A helical surface that mixes small hydrophobic patches with polar side chains poses a double problem: a binder must cover the nonpolar carbon while leaving the polar groups a partner or access to water. The target here, a DUF4376 domain-containing protein from Halomonadaceae, presented such a surface to a three-helix minibinder.

Target sequence: MWARINDGTVAEITDIDPKGRFHPSIEWVEFDGRTNIQIGWHYDGNEFTPPAGATLSEIAEIKRHAIDRAREAAIDAGFTHDFNGTQDVVQTRARDRENITGLAVSAQLMLTNGDTTSTLPFRAESDTTYQLTAQEIVDLAQAAQQHVSAQYAHAWELKDQIESALAAEDRAALEAISW

Starting binder sequence: SDDDPDSPAGRRRRRRQIERALRSLIEQAVKVTGDPNVLMRALRAFIREFNLDRRYVRRLVRRGLREERRRRQ

Co-folded model of the target and the binder:
Amino acid sequence: MWARINDGTVAEITDIDPKGRFHPSIEWVEFDGRTNIQIGWHYDGNEFTPPAGATLSEIAEIKRHAIDRAREAAIDAGFTHDFNGTQDVVQTRARDRENITGLAVSAQLMLTNGDTTSTLPFRAESDTTYQLTAQEIVDLAQAAQQHVSAQYAHAWELKDQIESALAAEDRAALEAISW
Amino acid sequence: SDDDPDSPAGRRRRRRQIERALRSLIEQAVKVTGDPNVLMRALRAFIREFNLDRRYVRRLVRRGLREERRRRQ
């Protein structure tokens, strides 16, 4: 589902992908079709918010989907890793995660065959190429897994806060929950 | 002797090592990618090197992905 945004307000909703069909100045925002987003809702560039009079259940559903999107953005943002005293950013977009997985398999193959000294190249966000042993690659892959898992844990914490605010019927608390 | 890599005990120890490596790889990889085809491509060299049953590995990958998706709900 996609929403056309006009002056911070949802003006149109469609299930037809708008890519390439409209003037590039027109803002379209993709959202999960199970969300109760409707014409007249507000959009601030990150979150949809219902107009005054929306039910707490509608607000909670919007917050859950906003958290899901923010989690995915945080996963894709990368993380800082220590390369033997040098701090650099590991890129973690989908393609980067595929590359890290392939590198981790190569490293585990090396370790399982007793190769502890050969290195493989890894390029970080700074465009610096690091020569990493199999164990250093396993540690890098573990850090990437921990980065992804931490974003899911943060999303769970916020979703638990949503359920608590909903149970307490606390609209102000519910509306304050964000990434 | 039991320290001989070609003895029955040595071969059993090697199989356990390979199985631990495989399970560790899958456990980590499912947390960073959700595509079974990507995972099977990444594991191809490992499967070939250690003569693993490709169908068995695919079942482990699918199980790991299913479990991770449930945990992430």

All structures were predicted, and each outcome came from comparing computed interfaces, with nothing measured. Below, positions up to 73 belong to the binder and higher numbers to the target. Each variant was made from the best design so far, called the baseline.

At the start, the binder's first helix placed L25 against target A104, V105 and Q108, while R14 hydrogen-bonded to N113 and the backbone of T112. The second helix laid F46, E49 and F50 across Q108, L109, T112 and N113, and the third reached Y152.

The first variant, K31V with R72Q, ranked higher. Valine kept the lysine's packing against Q145 and added nonpolar V148, while glutamine stayed against Y152 and gained a hydrogen bond to it. Either change could have been responsible, and both entered the baseline.

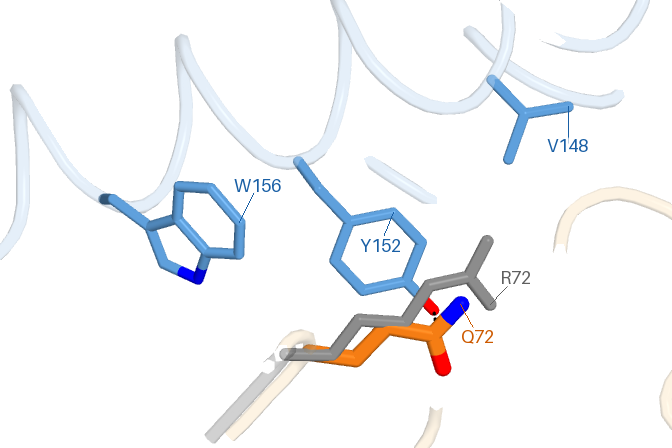
R72Q near target V148, Y152 and W156, with the old side chain gray, the new one orange and target residues blue. Each close-up shows one of several predicted models, with close polar atoms joined by dashes; the text follows the consensus of the predictions, so the two can differ.

With L25P and L39H, predicted affinity decreased sharply, and the binder could not be placed reliably. L25 had covered A104, V105 and Q108, whereas L39 in the second helix only grazed T101. Proline may have both removed packing and distorted the first helix.

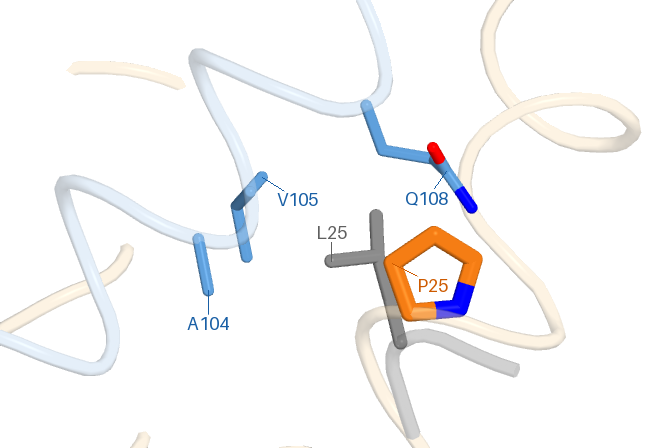
L25P beside target A104, V105 and Q108.

L39A with E49L ranked far lower, leaving no dependable model of the complex. E49 had rested on L109 and hydrogen-bonded to N113, a bond that leucine's side chain cannot make. Trimming L39 might also have loosened the binder's own core.

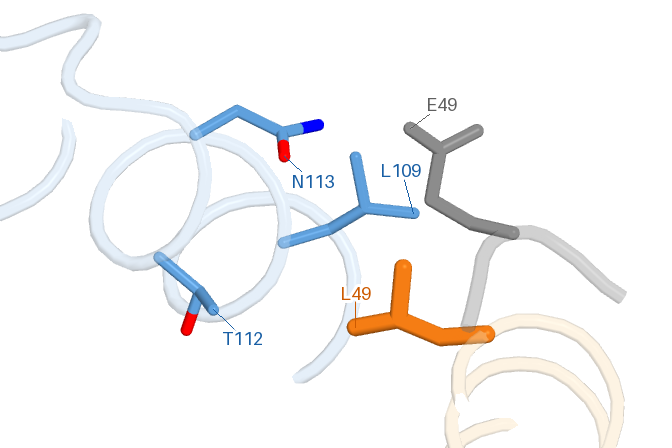
E49L laid onto the earlier design's pose, with target L109, T112 and N113.

The pair V32Q and F46I was predicted to bind far worse, and its position on the target was uncertain. V32 had packed against R97 and Q145, and F46 against Q108 and L109. A longer polar chain or the loss of the ring could have spoiled those fits.

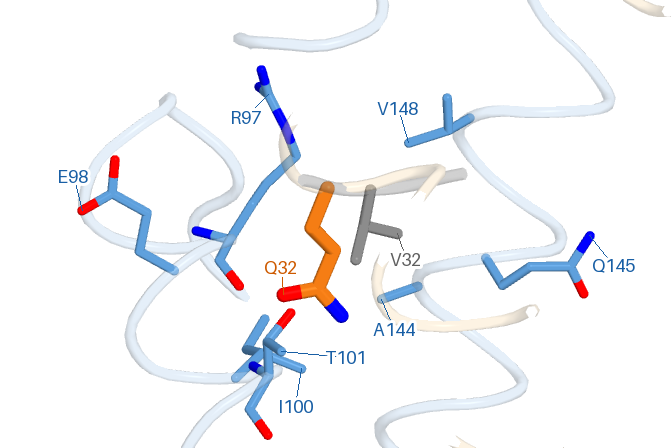
V32Q superimposed on the earlier pose, among target residues including R97, A144 and Q145.

A21P with F50Y ranked lower. Proline still met Q108, and tyrosine touched L109 and T112 where phenylalanine had touched T112 and N113. Although T33 and F46 gained packing, R14 lost its hold on T112 and N113, which may have outweighed those gains.

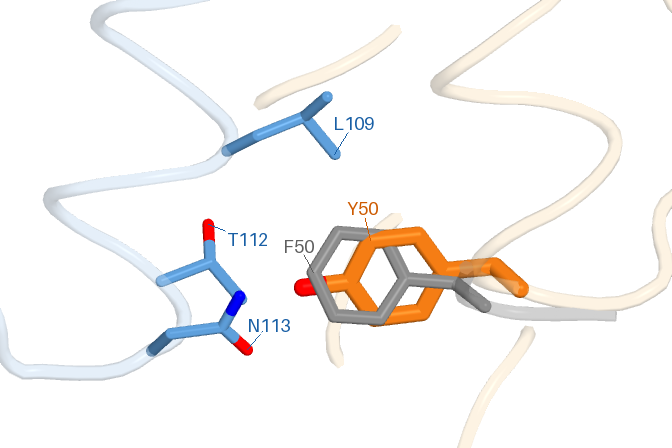
F50Y with target L109, T112 and N113.

Q17N and F46A brought a large decrease in predicted affinity. Position 17 lost its faint contact with L111 and T112, and A46 reached L109 but no longer Q108. Packing by R14, E49 and F50 also thinned, suggesting that the ring had helped seat its neighbours.

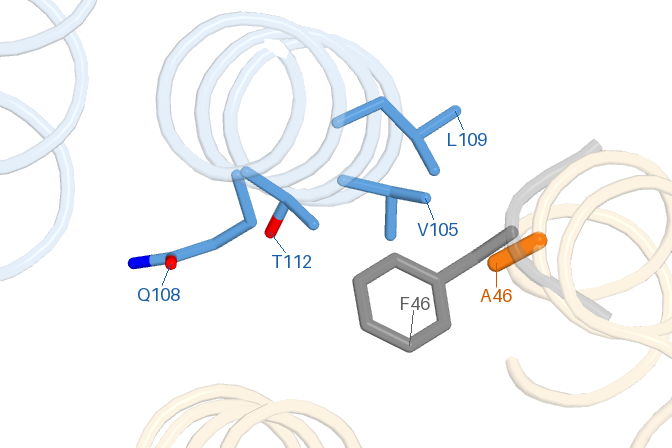
F46A facing target V105, Q108, L109 and T112.

The variant carrying E49D and Q72L ranked far lower. Aspartate kept the charge but, being shorter, lost the bond to N113 and scarcely reached L109. L72 packed against Y152 and W156 without the hydrogen bond to Y152, and its backbone bonded to W156 while that of Q73 let go.

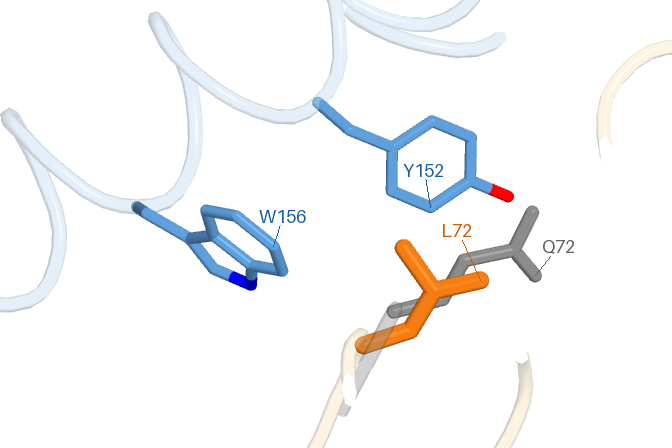
Q72L beside target Y152 and W156.

For Q17W with E49S, predicted binding was much worse, and no trustworthy arrangement emerged. Serine was probably too short to span L109 and N113 as glutamate had, and tryptophan may have crowded the edge near T112.

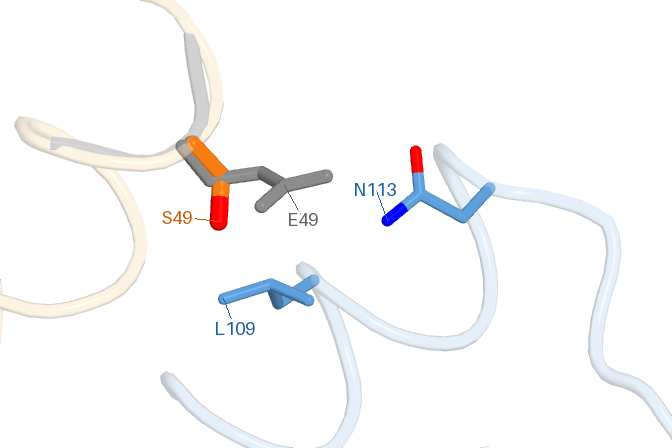
E49S overlaid on the earlier pose, with target L109 and N113.

R14M with L25F ranked far lower and yielded no reliable complex. Methionine's side chain could not supply arginine's hydrogen bonds to T112 and N113, and phenylalanine added bulk where leucine had fitted against A104, V105 and Q108.

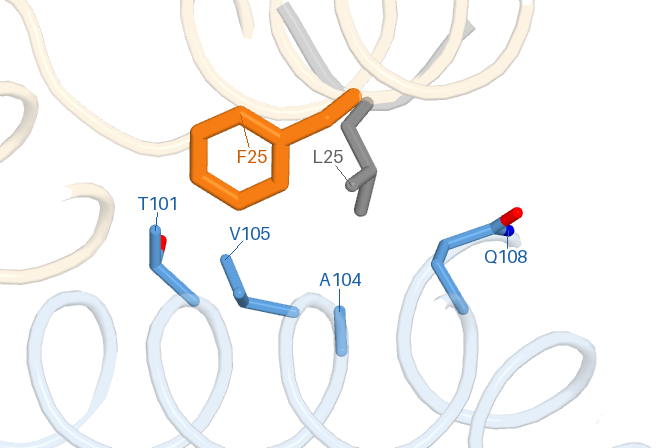
L25F with target T101, A104, V105 and Q108.

When L25F was paired with R14K, predicted affinity decreased from the baseline, though less severely. Lysine retained the bond to the T112 backbone but not to N113. F25 kept leucine's partners and added T101, while F50 lost N113. Since this variant differed from the previous one only at position 14, a positively charged hydrogen-bond donor appeared preferable to methionine there.

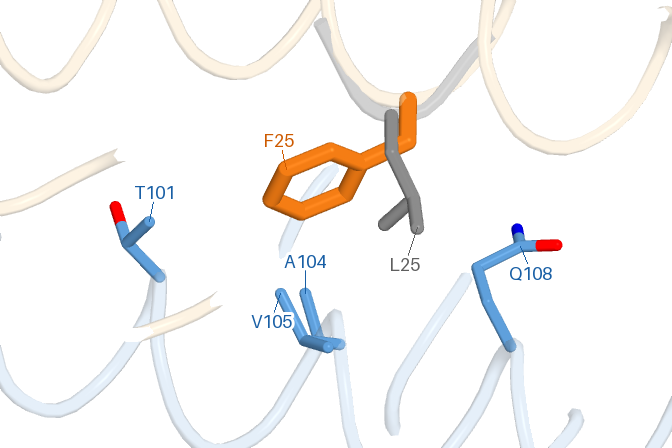
L25F against target T101, A104, V105 and Q108.

Q28L together with E49A was predicted to bind much worse. In the first helix, L28 kept glutamine's contact with A141 but exchanged Q145 for Q142. A49 still touched L109, yet the hydrogen bond to N113 was gone, as was F50's packing there. Losing both contacts with N113 may have contributed to the decline.

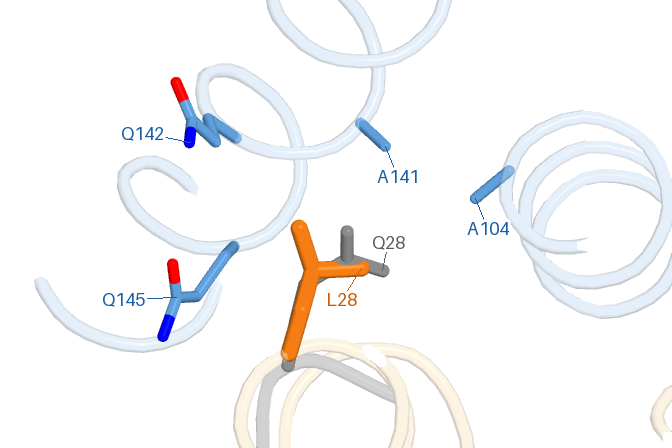
Q28L among target A104, A141, Q142 and Q145.

Combining L25F with A45L also ranked lower. L45, like alanine, merely brushed L109. Both F25 and F46 lacked the earlier packing against Q108, and F50 left N113, although T33 gained packing on T101. The larger ring may have shifted how the helices sat.

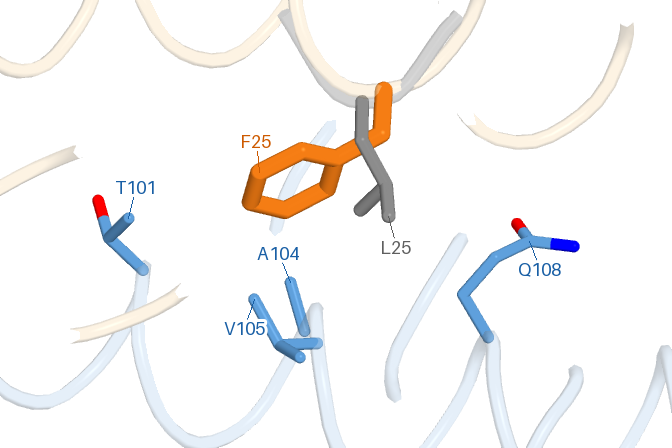
L25F next to target T101, A104, V105 and Q108.

A29G with L39Y ranked far lower, and the binder found no convincing place on the target. Both original residues had only skimmed T101, so lost contacts explained little. Glycine may have destabilized the first helix, or tyrosine may have been too large for leucine's space.

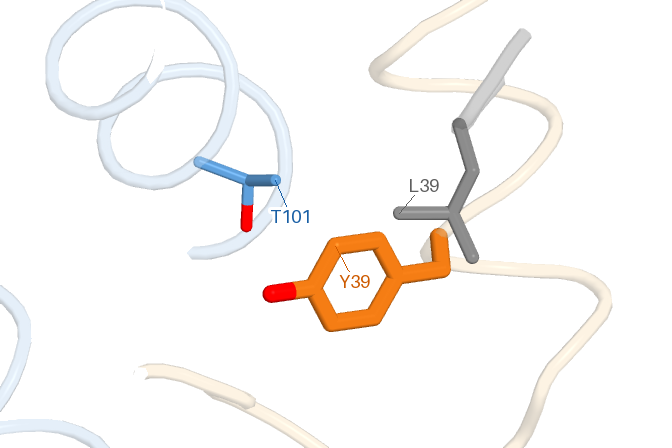
L39Y near target T101.

After A21N and L39K, predicted affinity decreased steeply, and the binding geometry was unresolved. A21 had sat against Q108, where a larger, polar asparagine may not have fitted. L39 made little target contact, but lysine might have brought a charge into the binder's core.

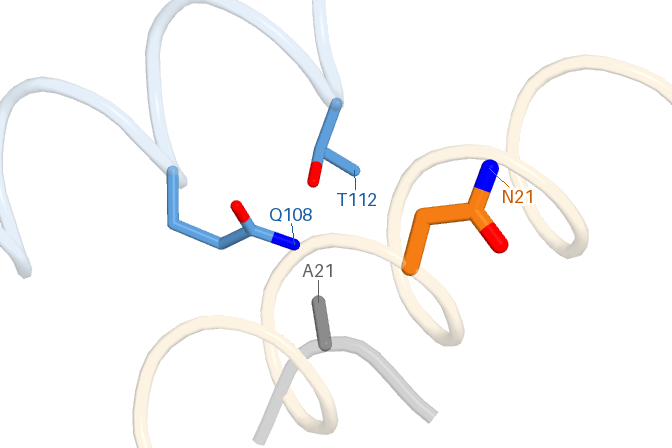
A21N placed on the earlier design's pose, with target Q108 and T112.

The variant with A42D and E49T ranked much lower. Alanine had lightly touched T101, G102 and V105, whereas aspartate pressed against T101 and G102, perhaps shielding its charge from water. T49 kept L109 but lost the bond to N113, while F46 parted from Q108 and F50 from N113.

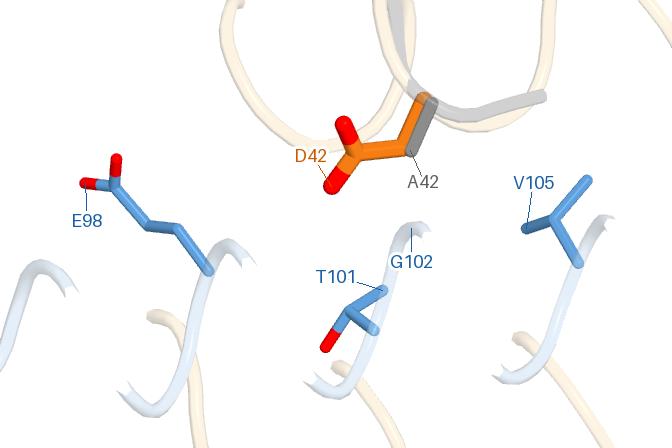
A42D facing target E98, T101, G102 and V105.

T33I with F50R left predicted affinity about level, so the baseline stood. In the loop, isoleucine traded threonine's hydrogen bond to T101 for packing against E98 and T101. R50 lay along L109 and hydrogen-bonded to its backbone and to T112 and N113, phenylalanine's former partners. Q17 and Q28 gained packing, but R14 and E49 lost their bonds to N113, so gains and losses may have cancelled.

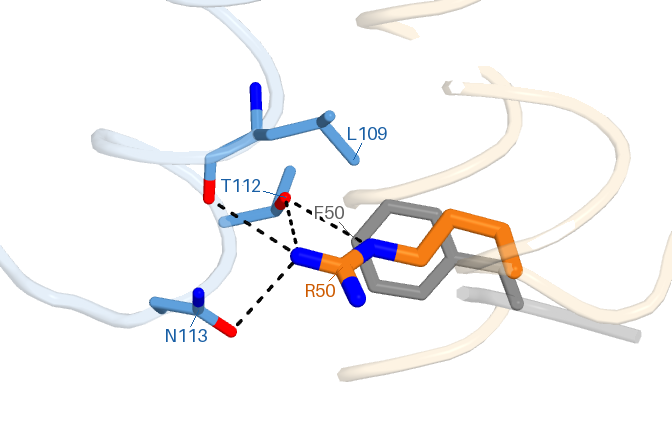
F50R with target L109, T112 and N113.

T33V with A45P was predicted to bind better, and both edits joined the baseline. Valine, similar in shape to threonine but nonpolar, gave up the hydrogen bond to T101 and rested against E98. Proline, like alanine, hardly reached L109. The loop contact may have helped, though proline could also have adjusted the second helix, and neither edit was tested alone.

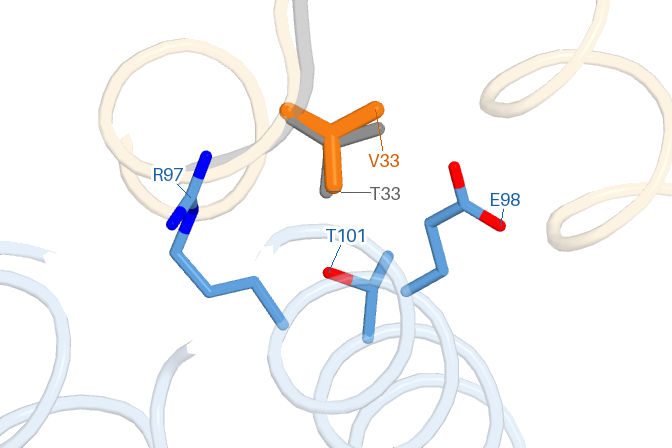
T33V beside target R97, E98 and T101.

The best design thus carried K31V, T33V, A45P and R72Q. It ranked far higher than the start, with a confidently predicted interface.

Final binder sequence: SDDDPDSPAGRRRRRRQIERALRSLIEQAVVVVGDPNVLMRALRPFIREFNLDRRYVRRLVRRGLREERRRQQ

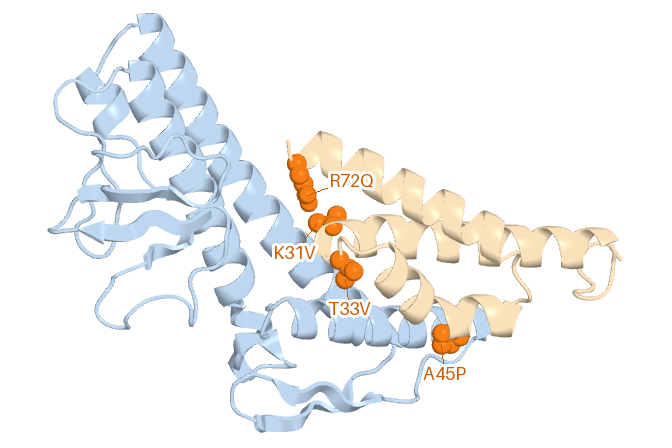
The final complex, with the target pale blue, the binder pale orange and side chains that differ from the start as orange spheres.

The predictions favored a binder that covered the target from A104 to L109 with leucine at 25 and phenylalanine at 46, alongside a small alanine at 21. Around T112 and N113, they favored long hydrogen-bonding side chains, R14 and E49, next to F50, where arginine was tolerated in one pairing. Compact valines at 31 to 33 suited the surface formed by R97, E98, Q145 and V148, and glutamine at 72 gave Y152 a polar partner.

Because edits came in pairs, the warnings remained inferences. The predictions disfavored shorter or nonpolar replacements for E49, a ring at 25, loss of the ring at 46, a negative charge at 42, and proline or glycine within the first helix. Every variant that replaced L39 also ranked far lower, suggesting that a residue could be worth keeping even when it scarcely met the target.